Scientist: The target is an Alba-like DNA/RNA-binding protein from Nitrososphaerota, possibly just one domain of it: MSYAMSALIQLTHSGEIIIKARGLSISRAVDVAEIVTKRLGNGAYDIKDIKIDTEKLGTGDEIRSVSTIDIVVAKK

The starting binder is a nanobody: QVQLVESGGALVQPGGSLRLSCAASGFTLRTALSRWYRQAPGKEREWVAGMLGEIEIISYEDSVKGRFTISRDDARNTVYLQMNSLKPEDTAVYYCNVRSGGEYWGQGTQVTVSS

Predicted structure:
Amino acid sequence: MSYAMSALIQLTHSGEIIIKARGLSISRAVDVAEIVTKRLGNGAYDIKDIKIDTEKLGTGDEIRSVSTIDIVVAKK
Amino acid sequence: QVQLVESGGALVQPGGSLRLSCAASGFTLRTALSRWYRQAPGKEREWVAGMLGEIEIISYEDSVKGRFTISRDDARNTVYLQMNSLKPEDTAVYYCNVRSGGEYWGQGTQVTVSS
């Protein structure tokens, strides 16, 4: 809930936010986007874009791949 | 003791690029609200970009969208502002601001975009 309220405050200020997450945090990013657009925003905001990708983390022998998501939420 | 140290400001030509850094000590940026502000001569300090928390809720001021990118390196406890396609209007002192229990400011780094 606190991320969702913080997201809404930034969204009302700027008109657009990008919610980025990696790995296990992706479900929380989706939850925040849905809460803002479906519960807290009074129908004023939409999810405008979703991009998924893979990112390499670490160095040398410790390089690993992790899934990423970028969710753009903006005013209708 | 909490410290924020900005670096990377320089003189560049229009269309150029710069990356600003804000290295934090005394607390972690991973869960903080990190922001960049700028102040041009004779103008009020204005917000440029923000990033909050582990899921990175990111926002930009309209005039920099698509040109500036805020990012964070948790291993170095550093937040960055990548500035591309720089314009003379971007000339300002850029300040790092972090809110995590308290609110903290860096000393600023000068960016000048001129022919």
């Amino acid at each position: 809930m606190s991320y969702a309220m913080s997201a809404l405050i930034q969204l009302t200020h700027s008109g657009e936010i990008i919610i980025k997450a990696r790995g296990l945090s992706i479900s929380r990013a989706v939850d925040v986007a849905e809460i803002v657009t479906k519960r807290l925003g009074n129908g004023a905001y939409d999810i405008k874009d979703i991009k998924i990708d893979t990112e390499k983390l670490g160095t040398g022998d410790e390089i690993r791949s992790v899934s990423t998501i970028d969710i753009v939420v903006a005013k209708k | 003791q909490v410290q924020l140290v900005e670096s990377g400001g320089a003189l560049v030509q229009p269309g150029g690029s710069l990356r600003l850094s804000c290295a934090a000590s005394g607390f972690t940026l991973r869960t903080a609200l990190s922001r960049w502000y700028r102040q041009a001569p004779g103008k009020e300090r204005e917000w440029v970009a923000g990033m909050l928390g582990e899921i990175e809720i990111i926002s930009y001021e309209d005039s920099v969208k698509g040109r500036f990118t805020i990012s964070r390196d948790d291993a170095r406890n550093t937040v960055y502002l990548q500035m591309n396609s720089l314009k003379p209007e971007d000339t300002a002192v850029y300040y790092c601001n972090v809110r995590s229990g308290g609110e903290y400011w860096g000393q600023g780094t000068q960016v000048t975009v001129s022919s």

How does it sit?

Colleague: Mostly on its CDR2. Numbering each chain sequentially, binder I55, E56 and I58 form backbone hydrogen bonds with K20 and I18 in a target strand. Binder I55 lies against target Y3 and V32, and I57 against Y3, A7 and I17. Binder E54 and E56 form salt bridges with target R28 and R22 respectively, and S59 hydrogen-bonds to target Q10. From the framework, W47 rests on target H13 and S14, and Y60 on I18.

All structures and outcomes here are computed, with effects drawn from comparing predicted interfaces rather than from measurement. Each round is judged against the reference, the best design so far.

Scientist: Would R30Y, in CDR1, compromise the binder's hold?

Colleague: Unlikely; the predicted hold stays about the same. Neither arginine nor tyrosine keeps a steady contact with the target, so trading a charge for a ring probably has little to act on. The starting design remains the reference.

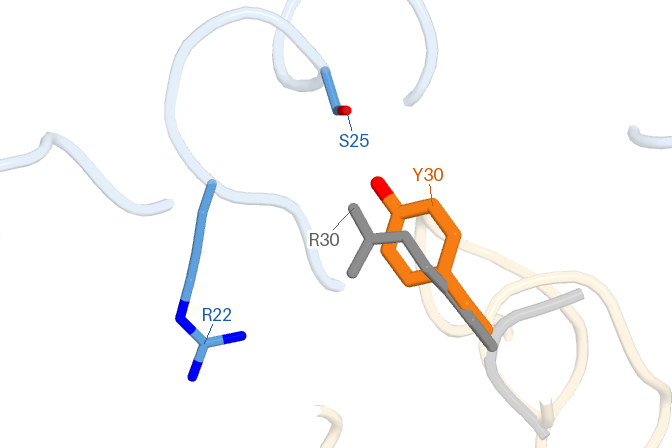
R30Y near target R22 and S25, with the old side chain gray, the new one orange and target residues blue. Here and below, any dashes link polar atoms that lie close in one sampled model; the text follows the consensus of the predictions, so the two can differ.

Scientist: Would you expect S59T, in CDR2, to loosen the hold?

Colleague: Yes, it is predicted to loosen. Serine hydrogen-bonds to target Q10, whereas the threonine variant has no reliable placement. Threonine keeps the hydroxyl but adds a methyl group, so space may be tight here.

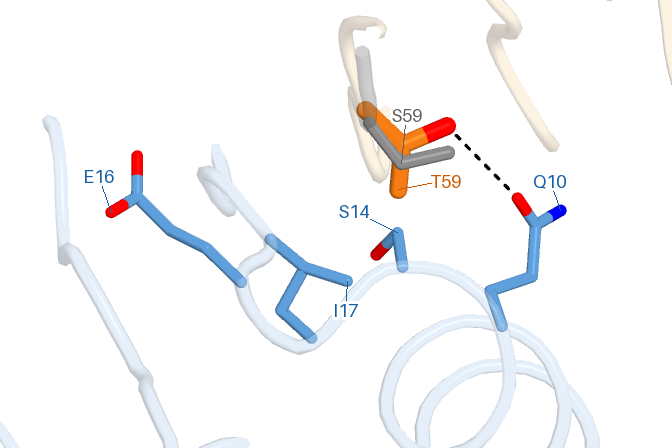
S59T with target Q10, S14, E16 and I17.

Scientist: How would you rate E56D?

Colleague: Very harmful to predicted binding. Glutamate bonds to the backbone of target K20 and reaches R22 with its charge; with aspartate, the docking becomes uncertain. The charge is unchanged, but aspartate is shorter and generally a poor strand former, which may unsettle the backbone pairing.

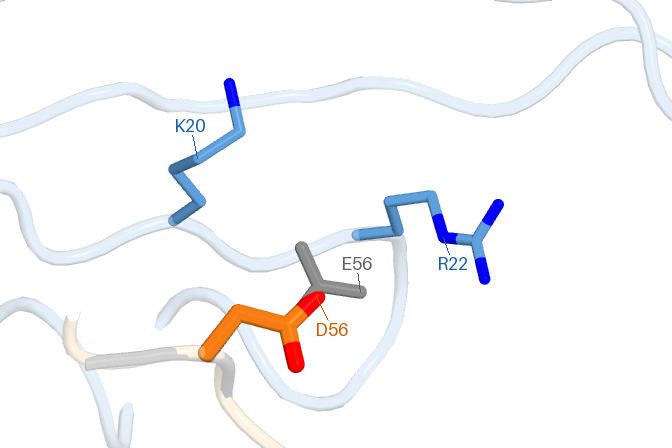
E56D beside target K20 and R22.

Scientist: Would E56A tighten or loosen the grip?

Colleague: Tighten it, by prediction, and it becomes the reference. Alanine gives up the salt bridge to target R22 but keeps the backbone bond to K20. Binder I55 loses its own bond to K20 and gains contact with target S25, while binder I57 picks up target I19. The salt bridge seems dispensable, and the neighbours may settle better.

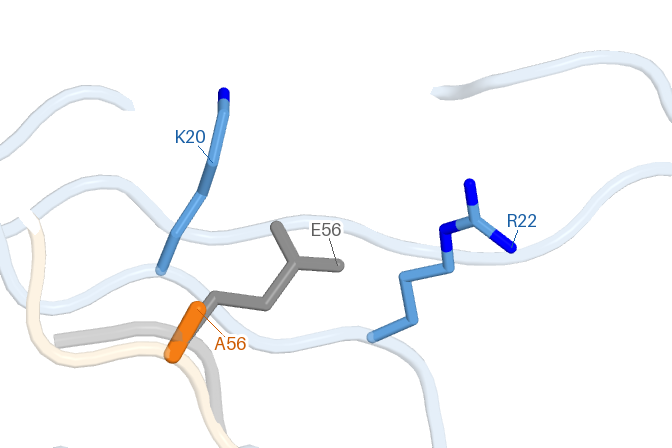
E56A beside target K20 and R22.

Scientist: Is I58L, further along CDR2, likely to compromise the hold?

Colleague: Yes, the modelled hold weakens. Like isoleucine, leucine bonds to the backbone of target I18 and lies against I18 and K20. Elsewhere, binder I55 trades target A21 and S25 for A29, and binder E54 gains a salt bridge to R28. These shifts give no clear explanation, though isoleucine's branching at the beta carbon may suit a strand better.

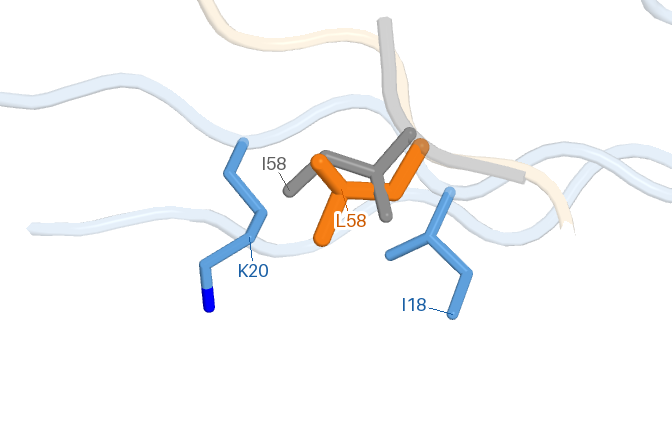
I58L against target I18 and K20.

Scientist: Should G53L loosen it?

Colleague: Yes, severely in the prediction. This CDR2 glycine only grazes target Y3, and with leucine the binder finds no dependable position. The loop may need a backbone shape that glycine adopts easily, or lack room for a side chain.

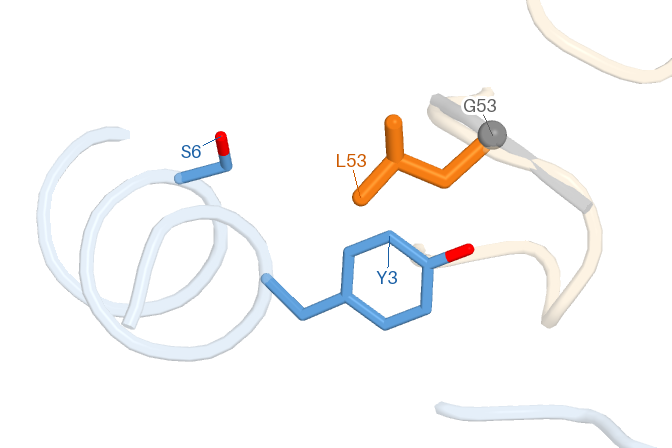
G53L near target Y3 and S6.

Scientist: What is your rating of I55L?

Colleague: Harmful to predicted binding. Isoleucine nestles among target Y3, A21, S25 and R28. Leucine exchanges S25 for A29 and adds a backbone hydrogen bond to Y3. Binder E54 loses its bond to Y3, while L52 gains a bond and packing there and I57 bonds to target Q10. The loop's contacts rearrange, but they do not explain the decline.

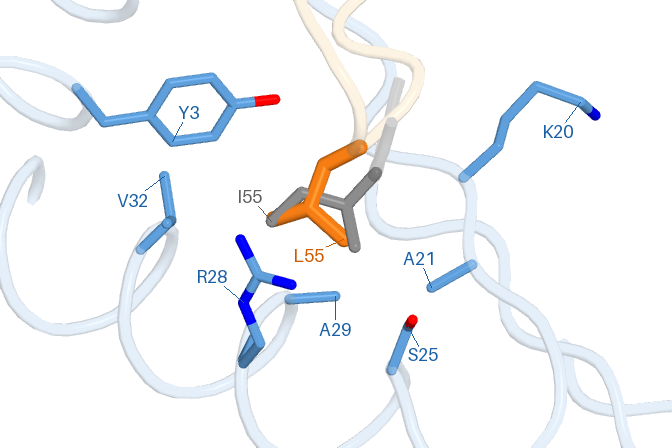
I55L among target Y3, A21, S25, R28 and A29.

Scientist: Does I58P make the grip tighter or looser?

Colleague: Far looser, as modelled. Isoleucine pairs with the backbone of target I18 and covers I18 and K20, while the proline variant cannot be placed with confidence. Proline has no amide hydrogen to donate and kinks strands, which probably disrupts the pairing.

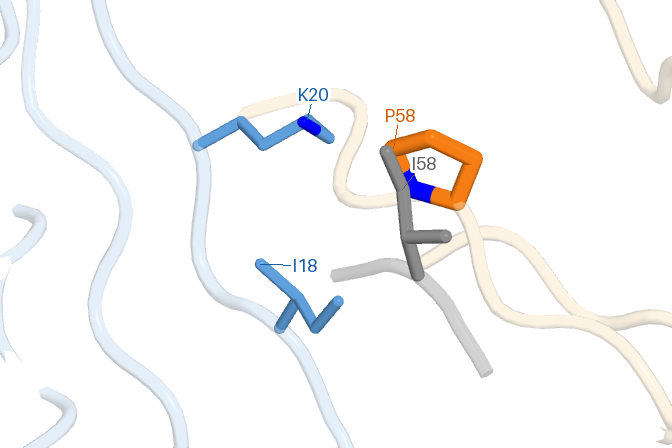
I58P beside target I18 and K20.

Scientist: Would G50N, at the start of CDR2, compromise the hold?

Colleague: Unlikely; the hold is predicted to tighten, so the reference now carries E56A+G50N. Glycine has no lasting target contact, whereas asparagine brushes target Q10. Binder I55 also loses contact with target A21. A small polar side chain may suit the neighbouring glutamine or steady the loop, but so light a touch hardly settles the cause.

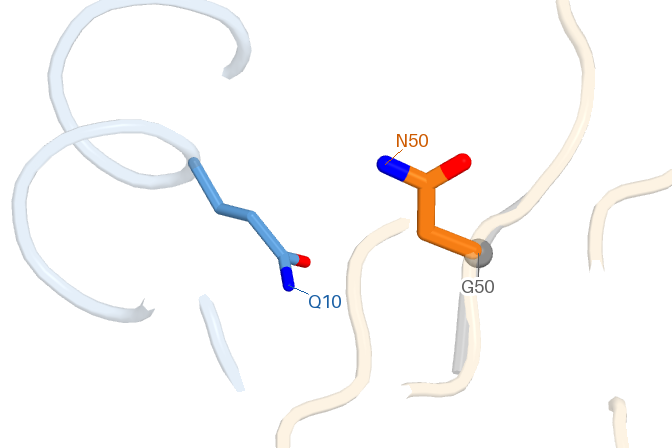
G50N near target Q10.

Scientist: With N50 in place, would you expect I58P to loosen the hold?

Colleague: Yes, the predicted loss is again large. Isoleucine here bonds to target I18 and leans on K20, and proline leaves the docking unresolved. Asparagine at 50 apparently cannot make up for a disrupted strand.

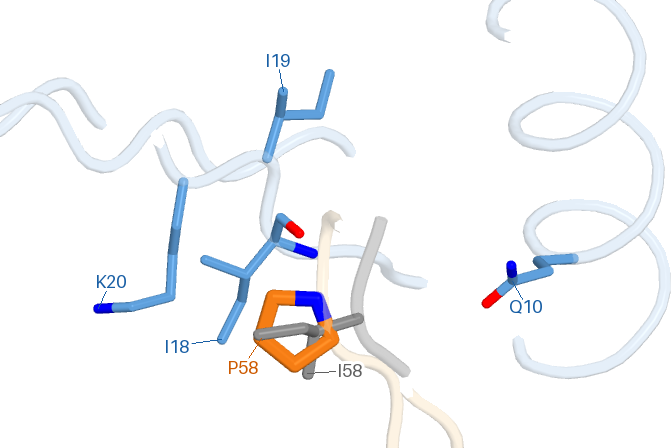
I58P laid onto the earlier design's pose, with target Q10, I18, I19 and K20.

Scientist: How does I57N rate?

Colleague: Very harmful, the prediction says. This CDR2 isoleucine fits against A7 and Q10 on a target helix and I17 and I19 on the strand. With asparagine, no trustworthy arrangement emerges. That patch is largely nonpolar, so an amide would probably shed water there without finding enough hydrogen-bond partners.

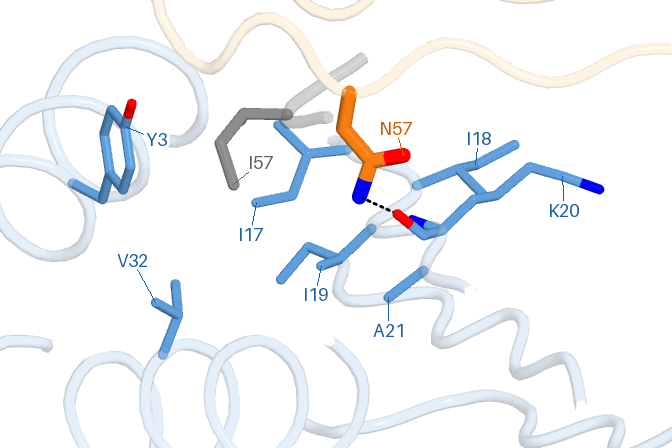
I57N with target Y3, I17, I19 and V32.

Scientist: Would A56E, restoring the glutamate, tighten or loosen the grip?

Colleague: Neither, by prediction, so alanine stays. The backbone bond to target K20 persists and the R22 salt bridge returns. Binder L52 gains target Y3, and I55 gains V32 and a backbone bond to K20, but binder I57 loses Q10 and I17. These changes may cancel, and alanine's earlier advantage seems to depend on context.

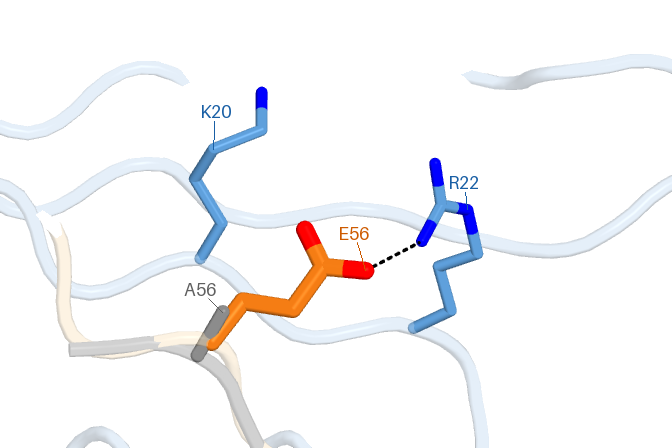
A56E beside target K20 and R22.

Scientist: Is I58F likely to compromise the hold?

Colleague: Yes, the computed hold is far weaker. Isoleucine's bond to target I18 and contact with K20 give way to an uncertain placement. Phenylalanine is also hydrophobic, so the trouble may be the size and shape of its ring.

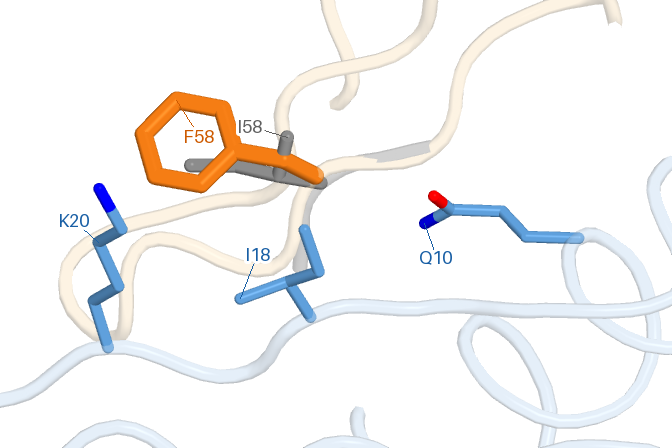
I58F with target Q10, I18 and K20.

Scientist: Would you expect I55L to loosen the hold of the current reference?

Colleague: No, the predicted hold is about unchanged, and isoleucine stays. It touches target Y3 and R28; leucine keeps those, adds I19, S25 and A29, and makes a backbone bond to Y3. Leucine is tolerated in this background, yet its wider contact brings no advantage in either round.

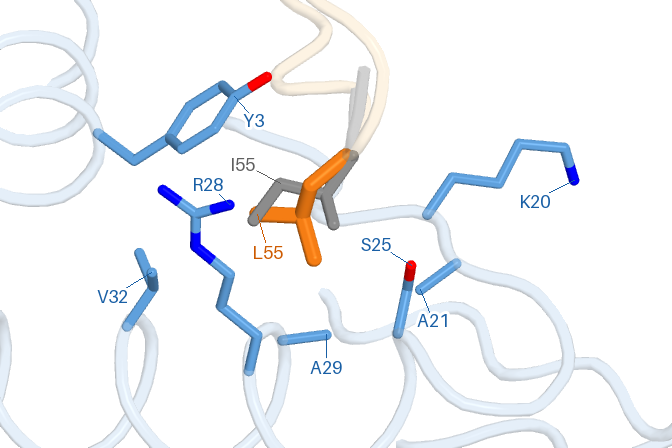
I55L among target Y3, S25, R28 and A29.

Scientist: How would you rate S59Y?

Colleague: Very harmful to modelled binding. Serine's hydrogen bond to target Q10 gives way to a complex with no settled geometry. Tyrosine carries its hydroxyl much farther out, on a bulky ring. Together with threonine's result, that suggests a site with room only for something small.

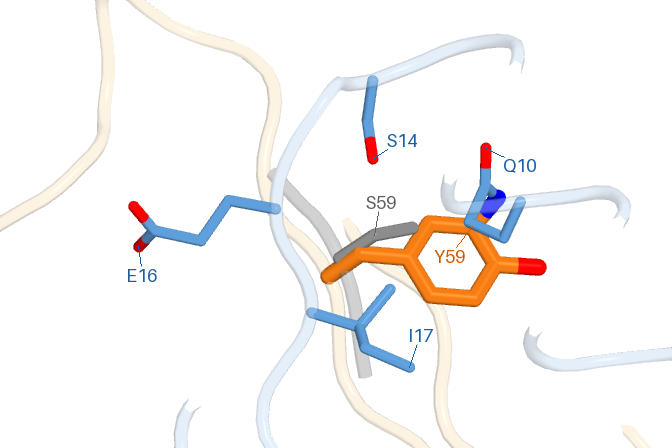
S59Y with target Q10, S14, E16 and I17.

Scientist: Tighter or looser with A56D?

Colleague: Much looser, in the prediction. Aspartate keeps alanine's backbone bond to target K20 but forms no salt bridge to R22. Binder I55 gains target V32, and I57 trades Q10 for Y3. Those shifts hardly explain so large a drop. Since glutamate is tolerated, I suspect aspartate's short reach and poor strand preference more than charge alone.

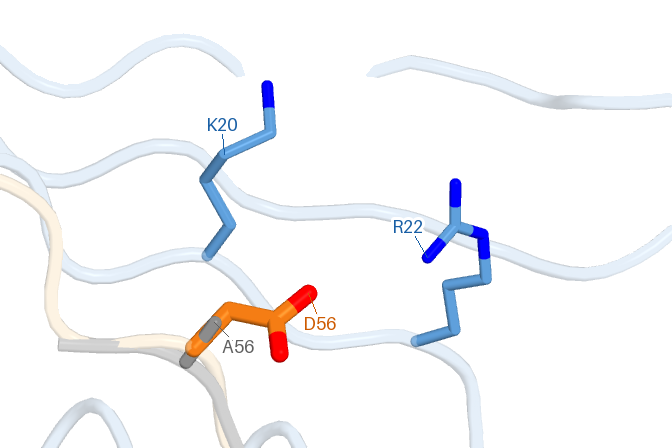
A56D beside target K20 and R22.

Scientist: Would A56M compromise the hold?

Colleague: Unlikely; the modelled hold is much the same, so the reference stands. Methionine keeps the backbone bond and also lies along target K20. Binder I55 gains V32 and a bond to K20, binder K65 bonds to the backbone of target S14, and binder I57 loses I17. There seems to be room for a long side chain, but little reward.

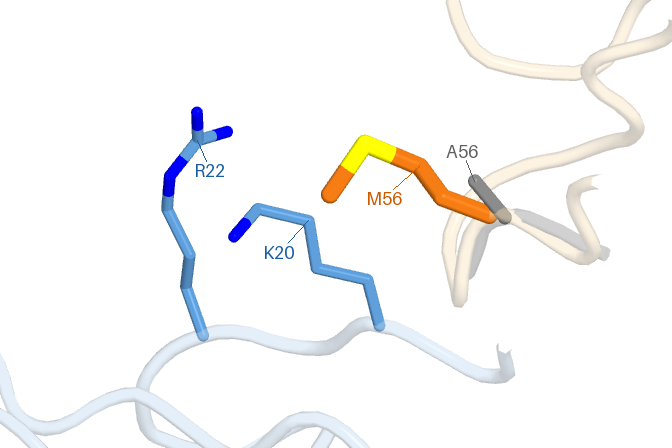
A56M beside target K20 and R22.

Scientist: Do you expect I58Q to loosen it?

Colleague: Yes, the predicted loosening is large. Glutamine retains both the backbone bond to target I18 and the contact with K20. Binder L52 gains target S6, I55 gains V32 and a bond to K20, and I57 loses Q10. The contacts do not account for the loss; a flexible polar side chain may support the strand less well than isoleucine.

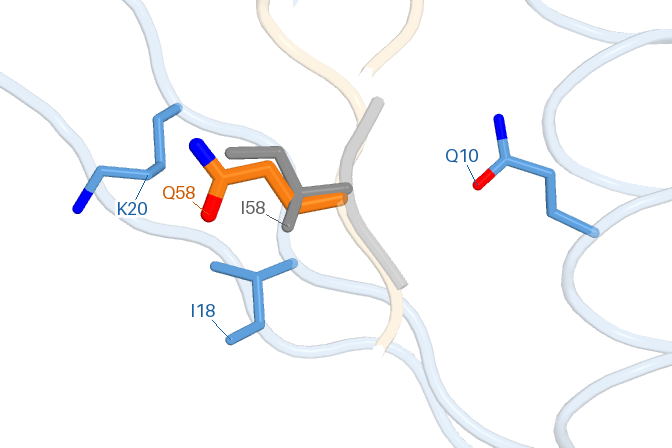
I58Q with target Q10, I18 and K20.

Scientist: And your rating of L52Y, in CDR2?

Colleague: Beneficial to predicted binding, and it becomes the reference. Leucine only skims target Y3, S6 and Q10. Tyrosine rests against Y3 and S6 and hydrogen-bonds to the backbone of target M1. Binder I55 also regains target A21, and I57 gains a backbone bond to Q10. The ring probably covers the helix surface better, while its hydroxyl can reach a polar partner.

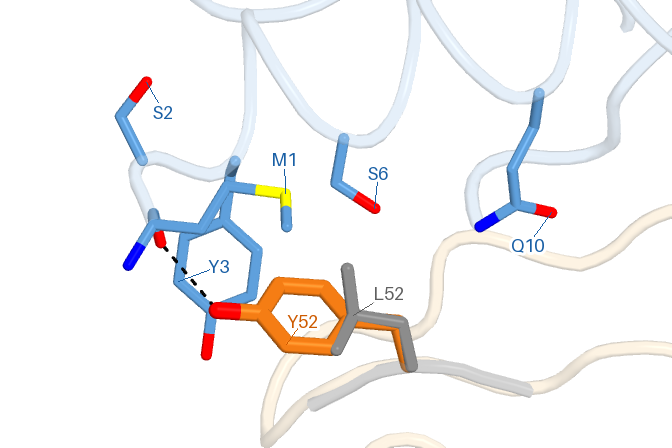
L52Y with target M1, Y3, S6 and Q10.

Scientist: Which design is best overall?

Colleague: The one carrying G50N+L52Y+E56A, which has a confidently modelled interface and is predicted to bind far better than the start: QVQLVESGGALVQPGGSLRLSCAASGFTLRTALSRWYRQAPGKEREWVANMYGEIAIISYEDSVKGRFTISRDDARNTVYLQMNSLKPEDTAVYYCNVRSGGEYWGQGTQVTVSS

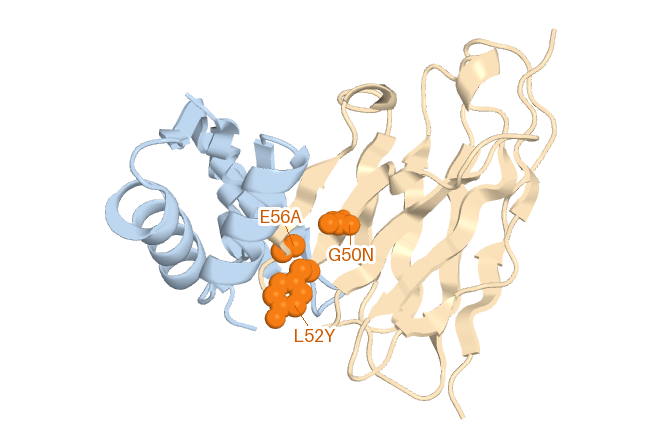
The whole final complex, with the target pale blue, the binder pale orange and side chains that differ from the start as orange spheres.

Scientist: So what does this target want from a binder?

Colleague: The predictions favor a CDR2 that pairs with the target strand, through binder 56 to K20 and binder 58 to I18. Isoleucine does best at 58, ahead of leucine and far ahead of proline, phenylalanine or glutamine. Position 56 accepts alanine, glutamate or methionine, but aspartate is one to avoid.

They also favor nonpolar packing alongside that strand: isoleucine rather than asparagine at 57, against target A7, I17 and I19, and isoleucine at 55, against Y3 and R28, where leucine at best ties. Around the helix bearing target Y3, S6 and Q10, they prefer tyrosine at 52, asparagine at 50 and a small serine at 59. Binder W47 and E54 contribute contacts too, though their importance is untested. Avoid added bulk at G53 and S59, and do not assume that an extra contact or salt bridge means tighter predicted binding.